Researcher: What is the target, and where does the binder sit?

Modeller: It is a DUF596 domain-containing protein from Gammaproteobacteria. The binder, a nanobody, covers a site made of helices, strands and loops. Every complex here is a computed model, and every outcome a prediction rather than a measurement.

Researcher: The target sequence is: MKATCKELLEYKENLEGCSISTVWYVTPPERFSEKDFNFNQRKEFFLHLLRMLLETGKIRLGKHGEFLQGSVDELISRYDAAFPKTEGEWETRGEHLWFYEDDCPGGIVWIHDSGYEDWT

The starting nanobody is: QVQLQESGGGLVQPGGSLRLSCAASGFTFRRAELSWVRQAPGEGREWVSSITSILDLPFYAKSVKGRFTIARDNVKNTLYLLMDSLKSDDTAVYYCAKMSTAKIEGSISWGQGTQVTVSS

The two are predicted to dock like this:
Amino acid sequence: MKATCKELLEYKENLEGCSISTVWYVTPPERFSEKDFNFNQRKEFFLHLLRMLLETGKIRLGKHGEFLQGSVDELISRYDAAFPKTEGEWETRGEHLWFYEDDCPGGIVWIHDSGYEDWT
Amino acid sequence: QVQLQESGGGLVQPGGSLRLSCAASGFTFRRAELSWVRQAPGEGREWVSSITSILDLPFYAKSVKGRFTIARDNVKNTLYLLMDSLKSDDTAVYYCAKMSTAKIEGSISWGQGTQVTVSS
């Protein structure tokens, strides 16, 4: 499941400055609020959005003040591998608090049009 | 040095209300994502609510949505949790936490906690 081109443009504009956990909370769009939308589909939507933002150069990823190294594919794979595997595990890990644990690869650095690196 | 000090806890009957406060210093308050996290005896930490940096967008765990309100006062450097319709399941130590995913500082800085007890 993926953001539409229109949704991606809206996210690029409206989420600038938000932490990775906020991006999780404000996605996916309401059109996915039906009962057939599960935790893994939400995770896949989220990781694809993160990939698109990285590929456009709008964000980089960082932790402890250092940029994460690697290709976009490598970085997304690190998130996928570390992400809780089930909704039950997600709830047990404290839900979005997981983004703040050592297992999470890092958070978002927004690259503003001015070149300002906005570390979250 | 990051300093977080919670207050406002106490004993309250079911259906009652409390307002928790967290006085903060040692960091740029408006640029921090802040959270309330609770821990009941013998249990792990449970995320309760967060408020984003700058935009002050609030988010809530399913168990408290509609009953709790998070807010911050950037002039007084104080985070609040307004708790209404309290239940026995809300009994816990409530911690204020400074959250960061990408910055140099540690991912989470914790306060010392304030006890909330809901009993008939």

Numbering runs sequentially along each chain, with no antibody scheme. What does I108W in CDR3 do?

Modeller: It scores level with the start, which remains the current lead. Isoleucine rests against target Y100, and the larger tryptophan also reaches L97, without predicted benefit.

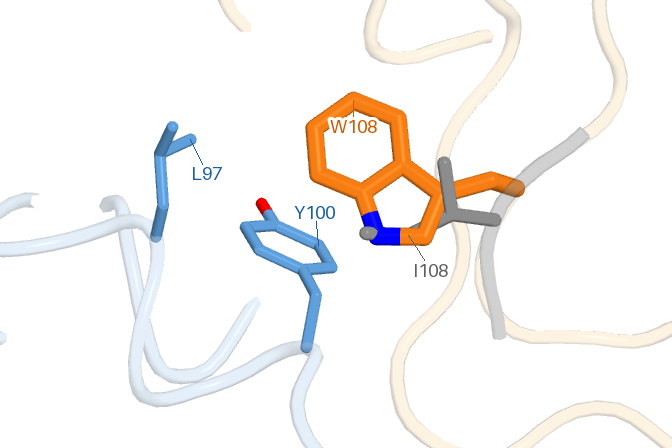
I108W beside target L97 and Y100, with the old side chain gray, the new one orange and target residues blue. Each close-up shows one of several predicted models, with close polar atoms joined by dashes; a bond that most other predictions lack is treated as absent in the text.

Researcher: And E33D, in CDR1?

Modeller: That also ties. The shorter acid keeps the hydrogen bond to target S19 and adds one to Y100, but the change is not kept.

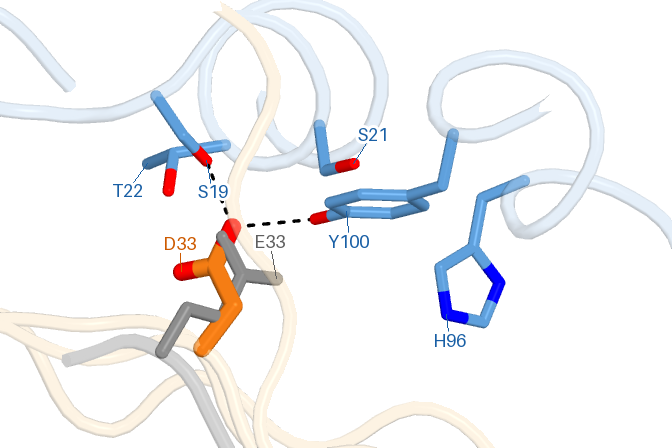
E33D with target S19, S21 and Y100.

Researcher: What about S100I in CDR3?

Modeller: It scores below the current lead. Serine hydrogen-bonds to the backbone of target T120, whereas isoleucine, bulkier and lacking a hydroxyl, only grazes T120 and Y100.

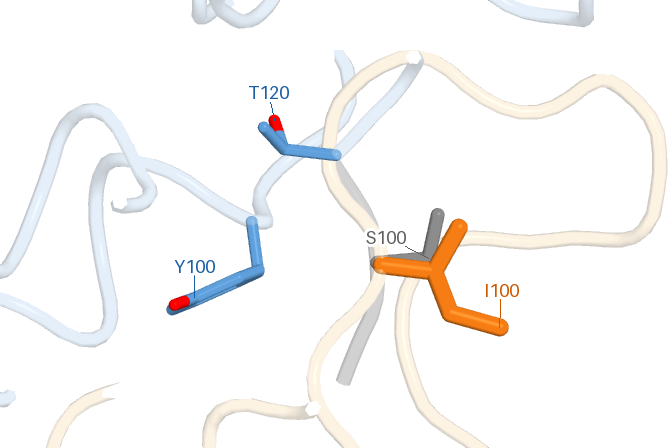
S100I with target Y100 and T120.

Researcher: How does E33M fare?

Modeller: This variant scores below the current lead. Methionine trades the hydrogen bond to target S19 for packing against S21, and binder T101 loses its contacts with target I20 and T120.

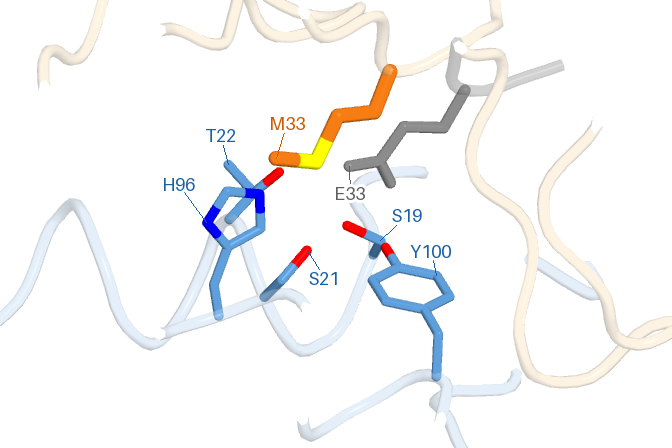
E33M with target S19, S21 and T22.

Researcher: And E33P?

Modeller: It scores about the same, so glutamate stays. Proline only brushes target S19 and Y100, which suggests that the lost hydrogen bond alone cannot explain methionine's result.

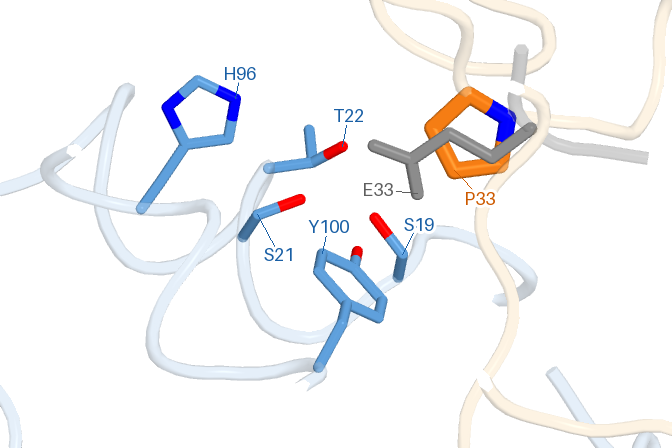
E33P with target S19, S21 and Y100.

Researcher: What happens with M99W in CDR3?

Modeller: It scores below the current lead. Tryptophan keeps methionine's contact with target Y100 and adds L97, so the contacts leave the drop unexplained.

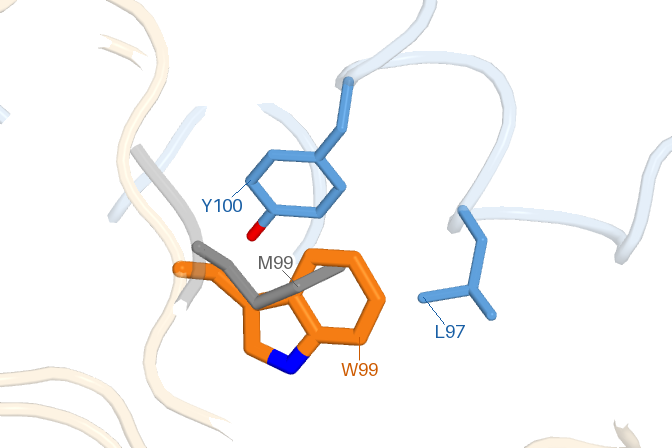
M99W with target L97 and Y100.

Researcher: And F59Y in CDR2?

Modeller: The result is a tie, and phenylalanine stays. It lies against target T22, Y25 and V26, while tyrosine meets Y25 and H96 and hydrogen-bonds to S21, apparently an even exchange.

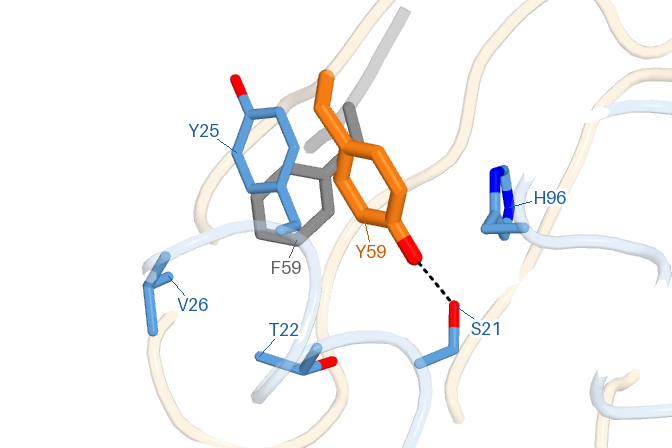
F59Y with target S21, Y25 and H96.

Researcher: What does K103Q do in CDR3?

Modeller: It scores level and is set aside. Both residues pack against target W119 and T120 and pair backbones with H64 and T120, which may explain the tolerance. Glutamine adds bonds to target G65 and W119, but binder S100 and T101 lose theirs to target T120.

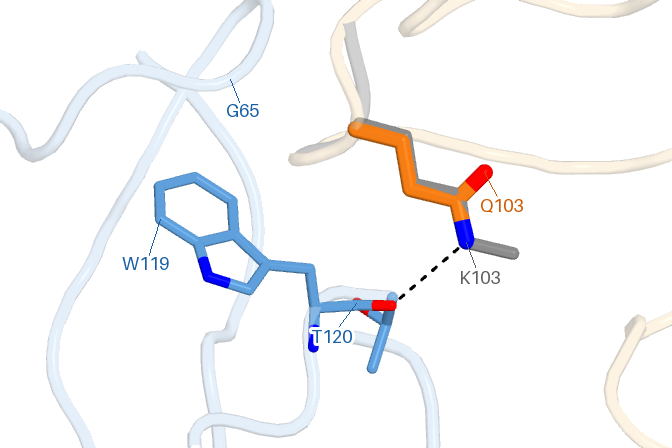
K103Q with target G65, W119 and T120.

Researcher: And next door, I104P?

Modeller: It scores above the start and becomes the current lead. Packing shifts from target H64 to G65, and binder S53 gains a hydrogen bond to the backbone of target S19. Proline restricts the backbone, so it may steady CDR3. A salt bridge from binder R31 to target D118 also forms, but it appears in tied and lower-scoring variants too.

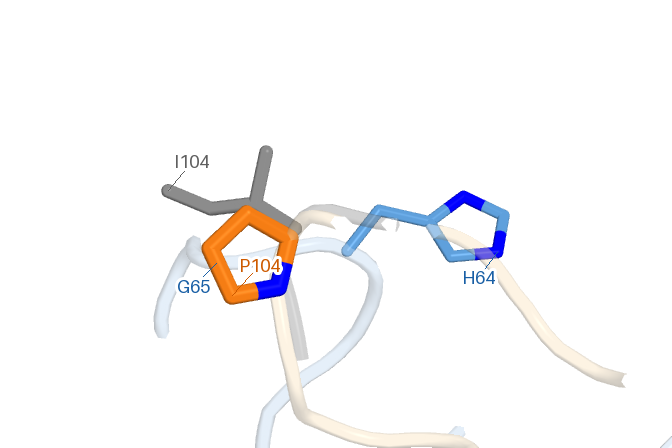
I104P with target H64 and G65.

Researcher: With P104 in place, what about L57Y in CDR2?

Modeller: That scores below the current lead. Leucine skims target V26, and tyrosine settles against Y25. However, binder S50, S53 and T101 lose hydrogen bonds to the target, suggesting that the ring disturbs the wider fit.

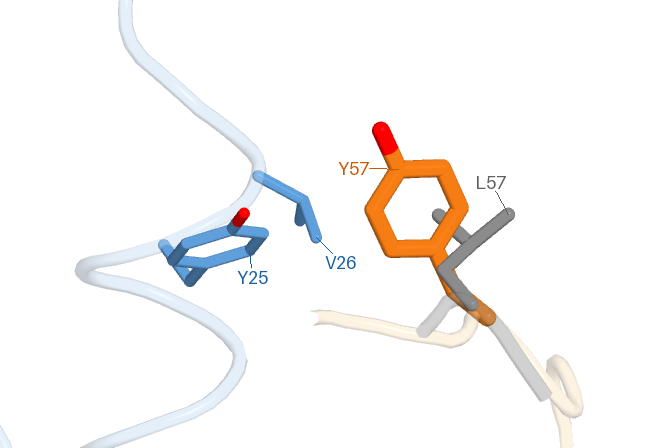
L57Y with target Y25 and V26.

Researcher: How about S100Y in the binder?

Modeller: It scores far below the current lead. Here serine and tyrosine alike only graze target Y100 and T120, so local contacts explain little. Binder R31, S53 and L55 lose contacts. As with isoleucine, extra bulk may shift the binder.

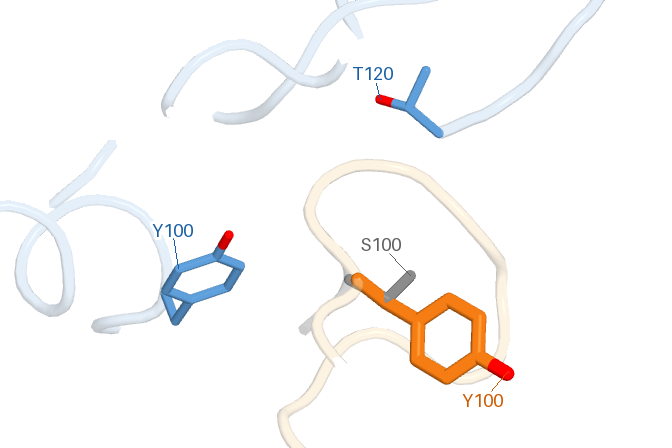
Binder change S100Y with target Y100 and T120.

Researcher: And S53V in CDR2?

Modeller: The variant scores below the current lead. Serine hydrogen-bonds to target T22 and the S19 backbone, while valine has no hydroxyl and merely brushes G17. Neighbouring binder residues I54 and L55 also lose packing.

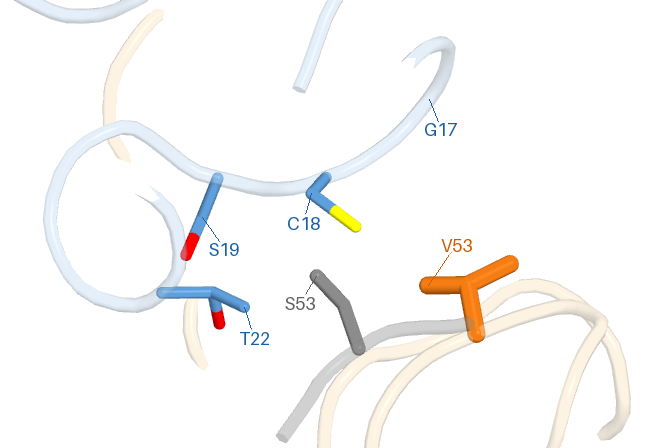
S53V with target G17, S19 and T22.

Researcher: What does T101I do in CDR3?

Modeller: It scores above the current lead and replaces it, carrying P104 along. Like threonine, isoleucine touches target Y100 and G106 and pairs backbones with H64, but it meets K63 instead of G107. A nonpolar side chain may better suit the neighbouring aromatic ring. Elsewhere, binder K62 gains a salt bridge to target E91.

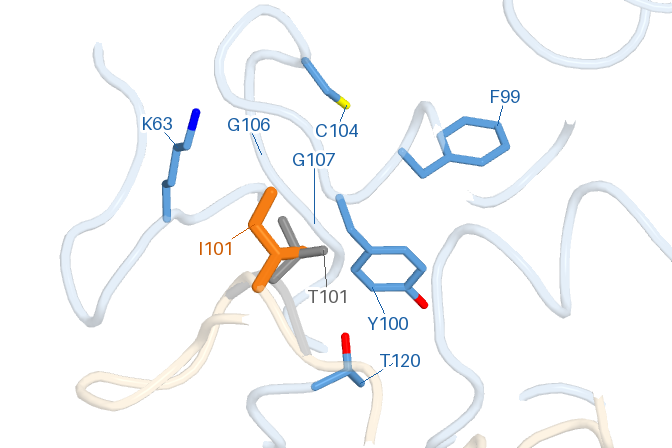
T101I with target K63, Y100 and G106.

Researcher: And I54N in CDR2?

Modeller: It scores below the new lead. Isoleucine covers target G17 and C18, where polar asparagine makes only glancing contact. Binder S53 also loses some hydrogen bonding, so this packing may support its neighbour.

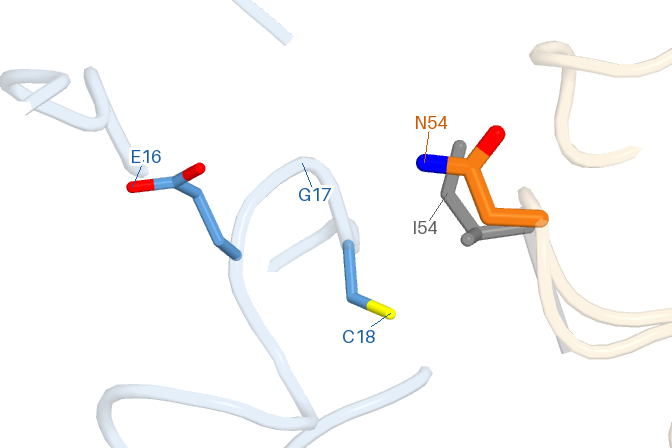
I54N with target E16, G17 and C18.

Researcher: What about S53K?

Modeller: That scores far below the current lead. Lysine bonds to the backbone of target G17 and forms a salt bridge with D118, but gives up serine's bonds to S19 and T22. Binder R31 loses its own bridge to target D118. Together with valine, this suggests a need for something small and polar.

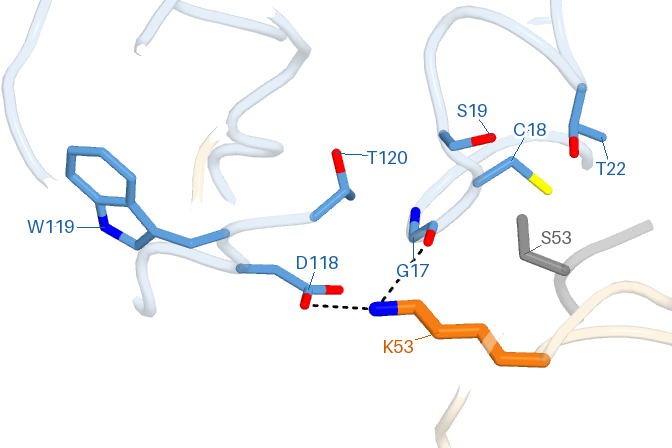
S53K with target G17, S19, T22 and D118.

Researcher: How does I101F compare?

Modeller: Phenylalanine scores below isoleucine. It reaches further, adding target I20, F99 and G107, yet binder S53, S100 and A102 lose hydrogen bonds. The ring may be too large to fit without disturbing the loop.

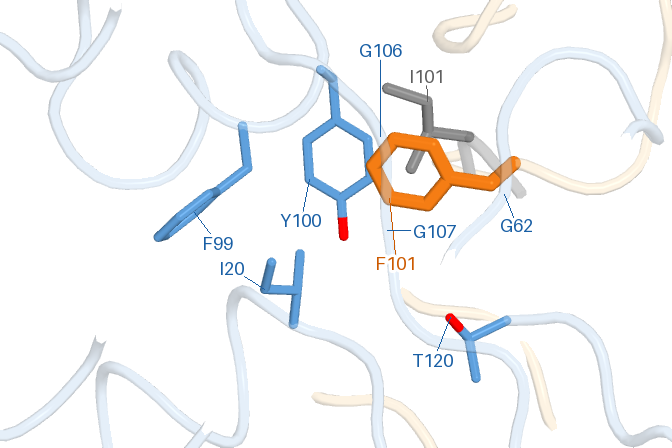
I101F with target I20, F99, Y100 and G107.

Researcher: And L57Y, now alongside I101?

Modeller: This time it scores far below the current lead. Again a light touch on target V26 gives way to packing against Y25, and again binder S53 loses its bonding to target S19, a plausible shared cause.

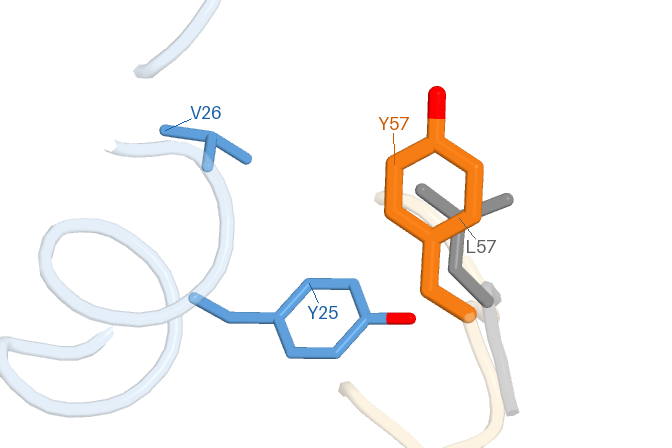
L57Y with target Y25 and V26.

Researcher: What about L55G in CDR2?

Modeller: It scores far below the current lead. Leucine spans target C18 and V26, while glycine makes no lasting contact. Removing the side chain probably uncovers a hydrophobic patch and may loosen the loop.

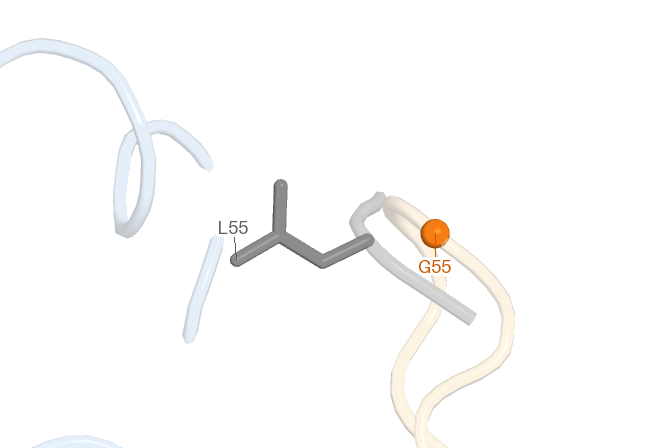
L55G, with the old binder laid onto the new pose and no target residue close enough to draw.

Researcher: Which design comes out best overall?

Modeller: The one carrying I104P and T101I. It scores far above the start, and its interface is predicted with confidence.

Its sequence is: QVQLQESGGGLVQPGGSLRLSCAASGFTFRRAELSWVRQAPGEGREWVSSITSILDLPFYAKSVKGRFTIARDNVKNTLYLLMDSLKSDDTAVYYCAKMSIAKPEGSISWGQGTQVTVSS

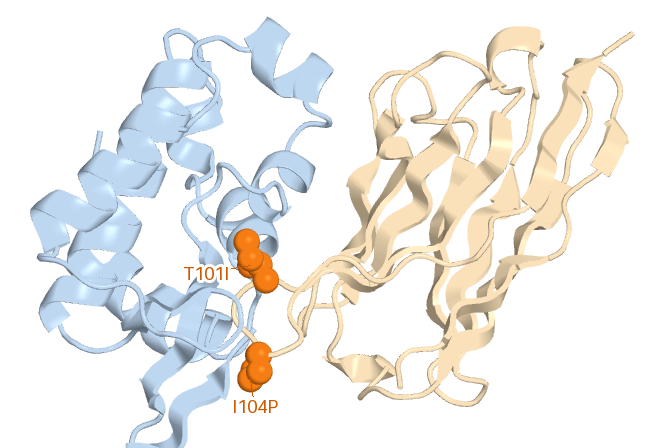
The final complex, with the target pale blue, the binder pale orange and the side chains from T101I and I104P as orange spheres.

Researcher: What does this target want from a binder?

Modeller: The predictions favor a CDR3 whose backbone, at positions 101 to 103, pairs with target H64, G65 and T120. They prefer a small serine at binder position 100, a medium-sized hydrophobic side chain at 101 and proline at 104. Binder M99 and I108 add packing against target Y100, and framework W47 lies against target H96 and L97.

In CDR2, they favor serine at 53, bonding to target S19 and T22, with hydrophobic side chains at 54 and 55 covering target G17, C18 and V26. Binder positions 33, 59, 103 and 108 tolerate some substitution.

They argue against methionine at binder position 33, bulk at 53 or 100, loss of packing at 54 or 55, and the aromatic rings tried at 57, 99 and 101. In these models, a larger side chain's new contacts often come at the expense of hydrogen bonds elsewhere.